User: How does this nanobody sit on Prp, a ribosomal processing cysteine protease from Eubacteriales?

Target: MEQKSRQAVWRVYRSISMLSIQIEWSKEKFELNVVGHAGYAEHGKDIVCAAVSVIVGMLANEIENHEEMYPGQQVEVKSGLAMIHTAYRSKLRANIVFGMVVDALLALEEQYPEYIKILISKTMGVWG

Starting design: QVQLQESGGGLVQSGGSLRLSCAASRNNFILVTMGWYRQAPGNQRELVASIRLSLSTKYVDSVKGRFTISRDIAENTVYLQMNSLNPEDTAVYYCKGTYRRLGDSYDYWGKGTQVTVSS

Backbone model:
């Protein structure tokens, strides 16, 4: 009930949408999908979208600068869509890198719950 | 549901060491925070140590420098290395894991493992 009231206020102002973030992390792969826009403020002033873009950009840069560590990587980042899918050769490196990225995104969800929703899942090495 | 299973408890002499392990089973998701709690007879359950996905840790003051928490994120496994044990560490130790989904949090607890430190 309270969540719908807050969404109604923001939707009247900007026709507000939200960021949908799906993360899959298994011992064989990491997948990050970010779809939509936070709708916190207008384009160019949306600090929620800016924060998510920086975090996603840091991960994309890590993968680009260390391609040997991320076999089968696929990176696509554009307005309204980010897709980062990769296997990884080092469990230690993956824990540090992906852990920091996911923990930062979760902190943003906690701070801006009307604008970000995150789902984190794990599979047993099955490519779906 | 997530099932957490502790292991590694037992009887040890003062000054000794133990390593606790906890693994999640039958799960399709990553636990965003894992940790260890303990409860001695007559006391409330207290946080001992916790660890996040970023590997950021928290410890209760009484174990700092003696206990080290670590985890394997993709395996949903957490460990507690307990050194320089003293009788005041005697308690049942519980593993806890937190799952987040669409802004909601769900906590899961293990059944506990007894740690007994003799003088």
């Amino acid at each position: 009930m309270e969540q719908k009231s807050r969404q109604a206020v923001w939707r009247v102002y900007r026709s507000i949408s939200m960021l949908s973030i799906q993360i899959e992390w298994s011992k064989e792969k990491f997948e990050l999908n970010v779809v939509g826009h936070a709708g916190y403020a207008e384009h160019g002033k949306d600090i929620v979208c800016a924060a998510v873009s920086v975090i996603v950009g840091m991960l994309a840069n890590e993968i680009e600068n260390h391609e040997e560590m991320y076999p089968g990587q696929q990176v696509e980042v554009k307005s309204g869509l980010a897709m980062i899918h990769t296997a990884y050769r080092s469990k230690l490196r993956a824990n540090i890198v992906f852990g920091m990225v996911v923990d930062a995104l979760l902190a943003l969800e906690e701070q801006y719950p009307e604008y970000i929703k995150i789902l984190i899942s794990k599979t047993m090495g099955v490519w779906g | 549901q997530v099932q957490l299973q502790e292991s590694g408890g037992g009887l040890v002499q003062s000054g000794g060491s133990l390593r606790l392990s906890c693994a999640a089973s039958r799960n399709n998701f990553i636990l965003v925070t894992m940790g260890w709690y303990r409860q001695a007879p007559g006391n409330q359950r207290e946080l001992v140590a916790s660890i996040r996905l970023s590997l950021s840790t928290k410890y209760v003051d009484s174990v700092k420098g003696r206990f080290t928490i670590s985890r394997d994120i993709a395996e949903n496994t957490v460990y507690l290395q307990m050194n320089s044990l003293n009788p005041e560490d005697t308690a049942v130790y519980y593993c806890k894991g937190t799952y987040r989904r669409l802004g909601d949090s769900y906590d899961y607890w293990g059944k506990g493992t007894q740690v007994t430190v003799s003088s």

Reply: All structures and binding effects here are computed, not measured. Numbering runs sequentially along each chain, without an antibody scheme. CDR2 lies against the target's helix around D103, while CDR1 and CDR3 meet its I118–K122 stretch. Framework residues D72 and E75 pair with target K91 and K27.

User: Do F29→G, R101→L and G103→S together make a stronger binder?

Reply: Yes, far stronger by prediction, making this the best design so far. In CDR1, G29 only grazes target K122. In CDR3, position 101 shifts from target L119 to S121, and position 103 loses its backbone hydrogen bond to target E109. Binder L102 switches backbone partner from target I118 to I120, R100 bonds to the I118 backbone, and I73 and N76 bond to target K122. CDR3 seems to settle differently along the strand, but no single mutation can take the credit.

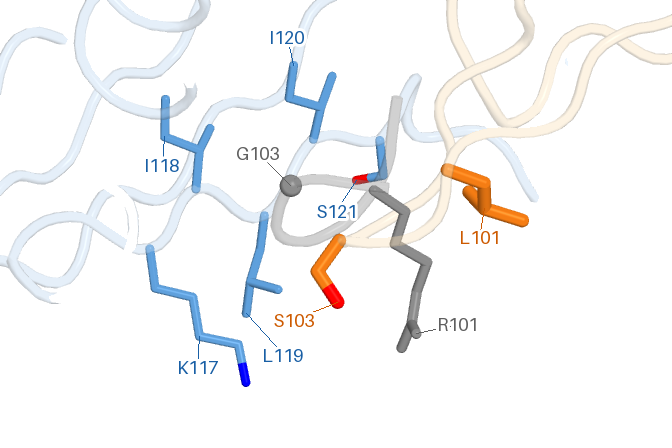
R101→L and G103→S beside target K117–S121, with the old binder overlaid on the new pose, old side chains gray, new ones orange and the target blue. Each close-up shows one of several predicted models, with close polar atoms joined by dashes; the text follows the consensus of the predictions, so the two can differ.

User: Is R52→K in CDR2 a gain, a loss or neutral?

Reply: Neutral in the prediction, so R52 stays. Lysine keeps the salt bridge to target D103, suggesting either positive side chain serves, although a few contacts with target K122 disappear.

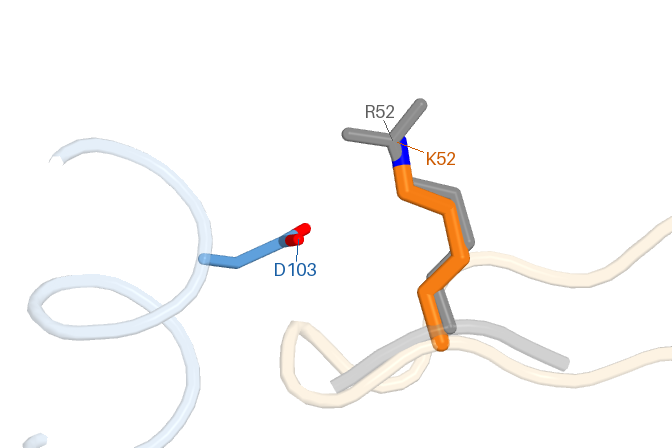
R52→K beside target D103.

User: Does binding drop with G29→I, L31→F and S103→G?

Reply: Yes, predicted binding drops sharply, and they are discarded. No reliable pose emerges. These positions had little or no target contact, so lost contacts don't explain it.

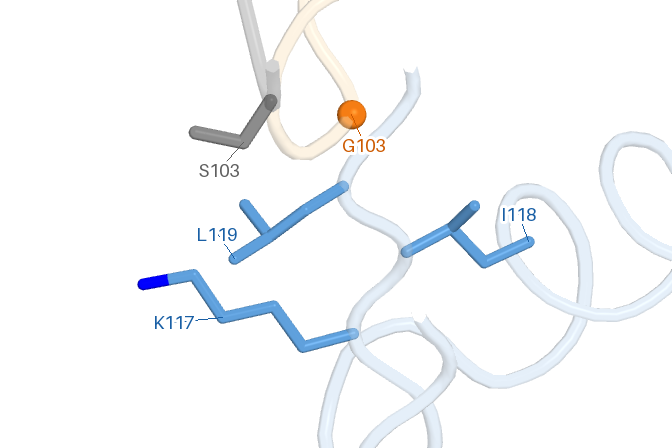
S103→G overlaid on the earlier pose, near target K117–L119.

User: Would you expect G29→I, R52→A and L102→S to help?

Reply: No, they should hinder binding greatly, and are left behind. The variant cannot be placed confidently. Alanine cannot pair with target D103, and serine lacks the leucine bulk that rested on target L119, but the blame cannot be divided.

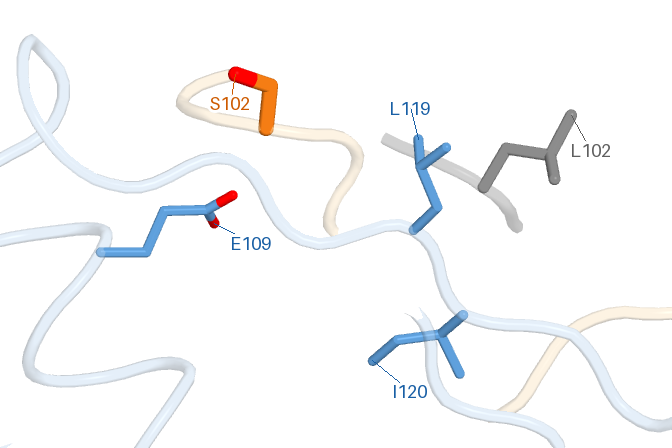
L102→S overlaid on the earlier pose, near target E109, L119 and I120.

User: Is binding worse after I30→Y, R100→L and L102→N?

Reply: Yes, it is modelled as far worse, with no dependable pose, so none is kept. Binder I30 nestled against target W25 and I120, where tyrosine may be too large. Leucine cannot replace R100's salt bridge to target E109, and asparagine puts a polar group where L102 met target L119.

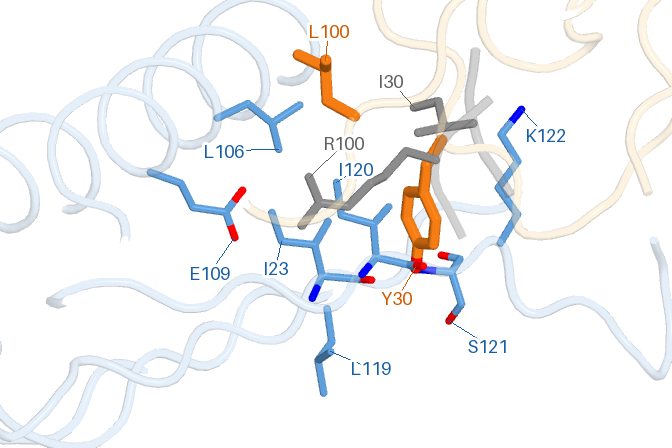
I30→Y and R100→L overlaid on the earlier pose, near target L106, E109 and I120.

User: Does S54→N in CDR2 beat the best design so far?

Reply: No, the two are predicted to be equivalent, and S54 stays. Both small polar side chains touch target D103 and hydrogen-bond to it.

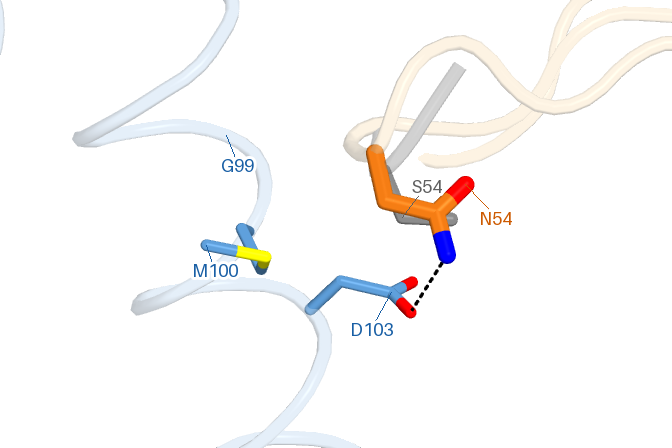
S54→N beside target G99, M100 and D103.

User: How would you label R100→T, L102→Y and S103→Y?

Reply: A large predicted loss, so they are dropped. The pose becomes uncertain. Threonine is short and uncharged, unable to form R100's salt bridge to target E109, and two tyrosines may crowd the strand around target L119.

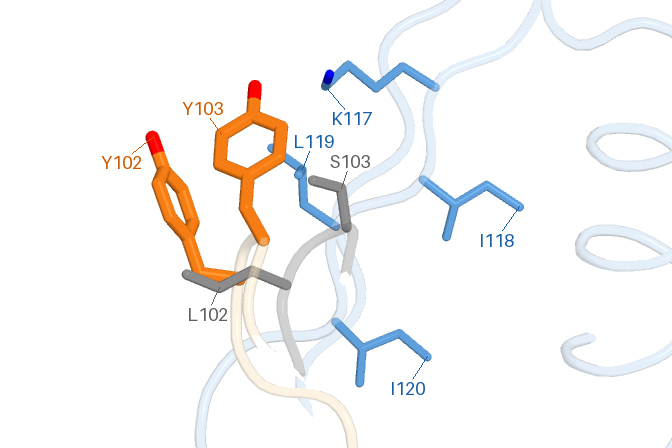
L102→Y and S103→Y beside target K117–I120.

User: Does binding fall with L31→F alone?

Reply: No, predicted binding climbs, and this becomes the best design so far. Neither side chain steadily touches the target. Binder N28 gains a hydrogen bond to the backbone of target T123, while several contacts with target K122 go. Phenylalanine may reshape CDR1, though the contacts don't settle why it helps. The earlier step containing it probably suffered from its companion mutations or their combination.

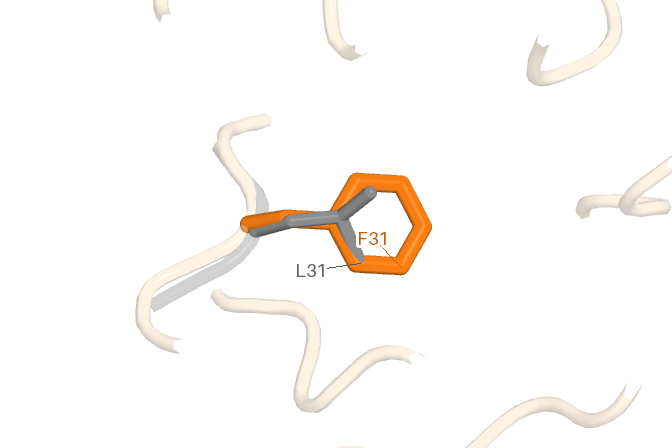
L31→F, with no target residue close enough to draw.

User: Should R52→K, R100→N and L102→S help it engage?

Reply: No, they are expected to hurt badly, and are set aside. No convincing pose appears. Since R52→K alone was neutral, suspicion falls on CDR3, which gives up both the charge facing target E109 and the leucine against target L119.

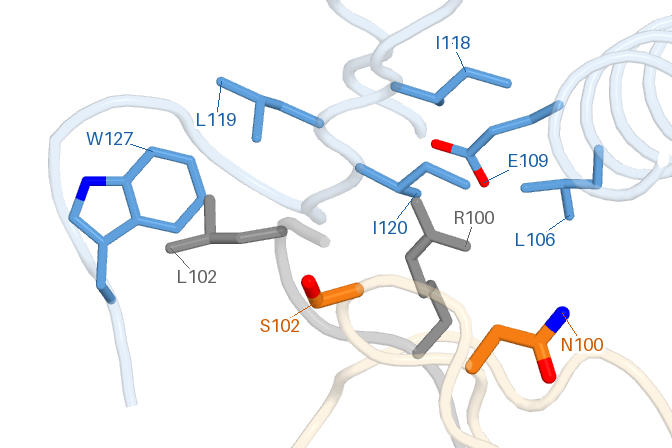
R100→N and L102→S overlaid on the earlier pose, near target E109 and I118–I120.

User: Is it a poorer binder with R52→A, L102→S and S103→G?

Reply: Yes, much poorer in the prediction, so nothing carries forward. A52 loses target D103, and S54's hydrogen bond to it also goes. S102 keeps the backbone bond to target I120 but no longer rests on L119, while G103 still only brushes the strand. New framework contacts with target N95 and W25 apparently cannot compensate.

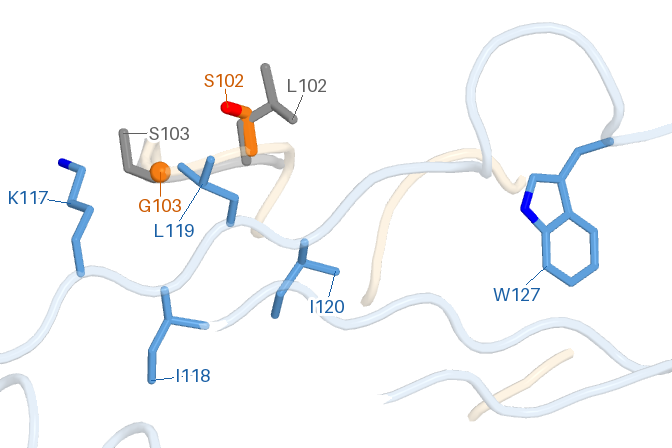
L102→S and S103→G beside target K117–I120.

User: Does L101→G strengthen binding?

Reply: No, computed binding is far weaker, and L101 stays. Leucine lay against target S121, whereas glycine merely skims I120. Neighbouring L102 loses its backbone bond to target I120, and N28 its bond to the T123 backbone. Glycine's flexibility plausibly loosens CDR3's pairing with the strand.

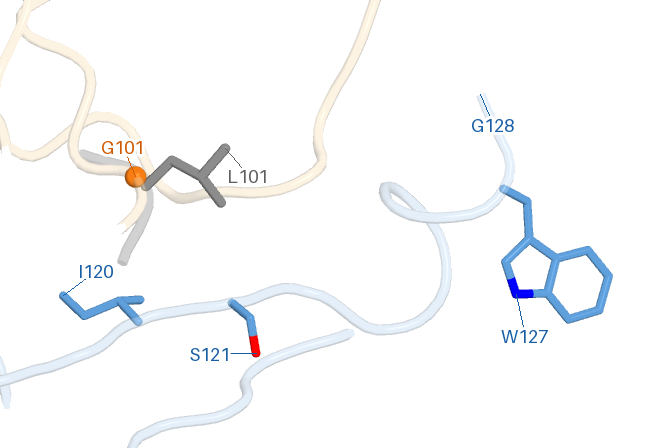
L101→G beside target I120 and S121.

User: Gain, loss or neutral for R52→A, S54→N and L55→G?

Reply: A heavy predicted loss, without a trustworthy pose, so they are not kept. S54→N was tolerated alone. The likelier causes are removing the charge opposite target D103 and the leucine covering target N95 and I96.

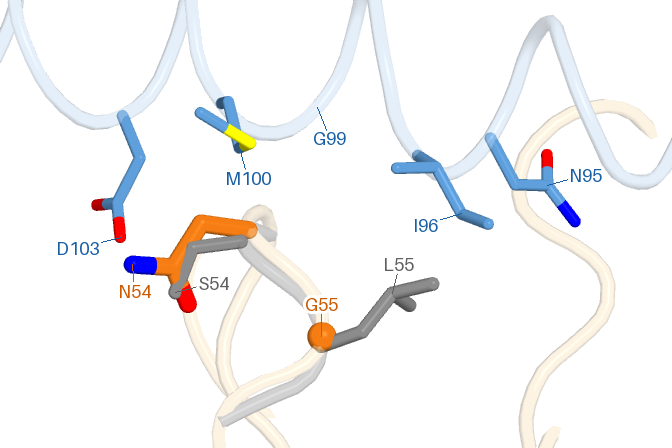
S54→N and L55→G overlaid on the earlier pose, near target N95, I96 and D103.

User: Does binding decline with N28→L, G29→N and S103→N?

Reply: Yes, steeply by prediction, and they are discarded. Where the variant sits is unclear. Binder N28 hydrogen-bonded to target K122 and T123, and leucine's side chain cannot form such bonds. That may matter, but the other two mutations are not cleared.

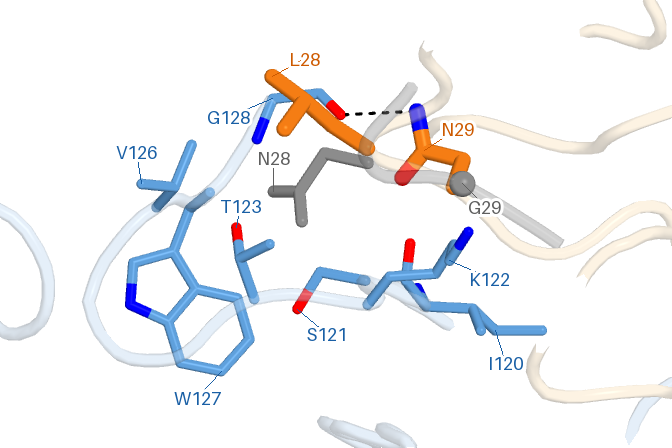
N28→L and G29→N beside target S121–T123.

User: Would V32→F, L53→F and L55→I help?

Reply: No, they should be a major hindrance, and the best design so far stands. No pose is well supported. Binder V32 met target L106, L53 met G99 and V102, and L55 met N95 and I96. The replacements remain hydrophobic, so size or shape probably matters along this helix.

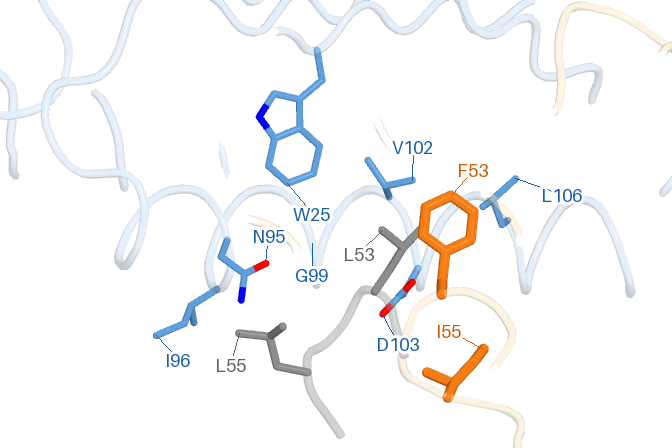
L53→F and L55→I beside target N95, I96, G99 and V102.

User: Is binding worse after R100→K?

Reply: Yes, far worse in the model, so R100 stays. Lysine keeps the salt bridge to target E109 and touches L106 and I120, but loses the hydrogen bond to the I118 backbone. Binder N28's bond to the target T123 backbone also goes. Charge alone seems insufficient: arginine's branched tip can serve two partners at once.

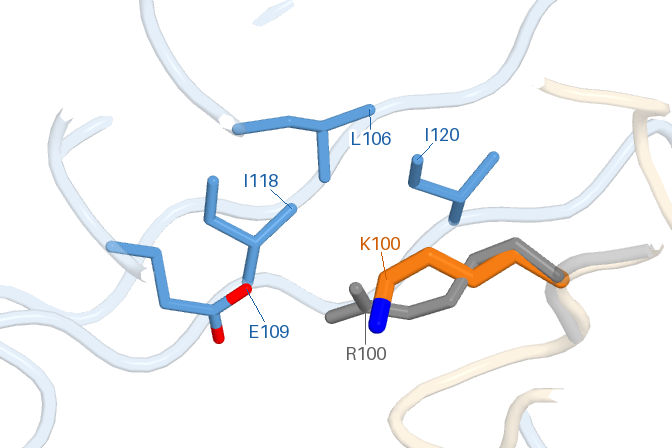
R100→K beside target L106, E109, I118 and I120.

User: Which design is best overall?

Reply: The one carrying F29→G, L31→F, R101→L and G103→S. It is predicted to bind far better than the start, with moderate confidence in its interface.

Final design: QVQLQESGGGLVQSGGSLRLSCAASRNNGIFVTMGWYRQAPGNQRELVASIRLSLSTKYVDSVKGRFTISRDIAENTVYLQMNSLNPEDTAVYYCKGTYRLLSDSYDYWGKGTQVTVSS

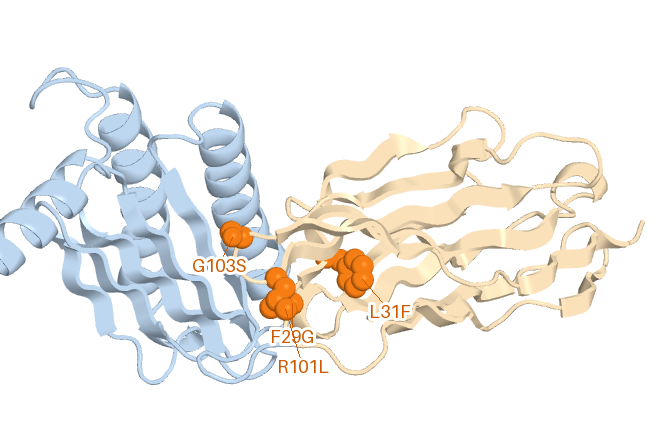
The final complex, target pale blue and binder pale orange, with mutated side chains as orange spheres.

User: What does this target want from a binder?

Reply: The predictions favor a CDR3 fitted to the target's strand: arginine at 100 bridging target E109 and I118, leucine at 101 against S121, and leucine at 102 on L119, its backbone paired with I120. Target D103 suits a positive residue at binder 52 and a small hydrogen-bonding one at 54. In CDR1, they favor phenylalanine at 31 and retain N28 beside target T123.

Binder I30, V32, L53 and L55 supply aliphatic packing, though their mutations were only tested in groups, and the framework salt bridges persist untested. The predictions argue against lysine at 100 and glycine at 101 and, less certainly, against polar residues at 102, losing the charge at 52, or aromatic bulk against the helix.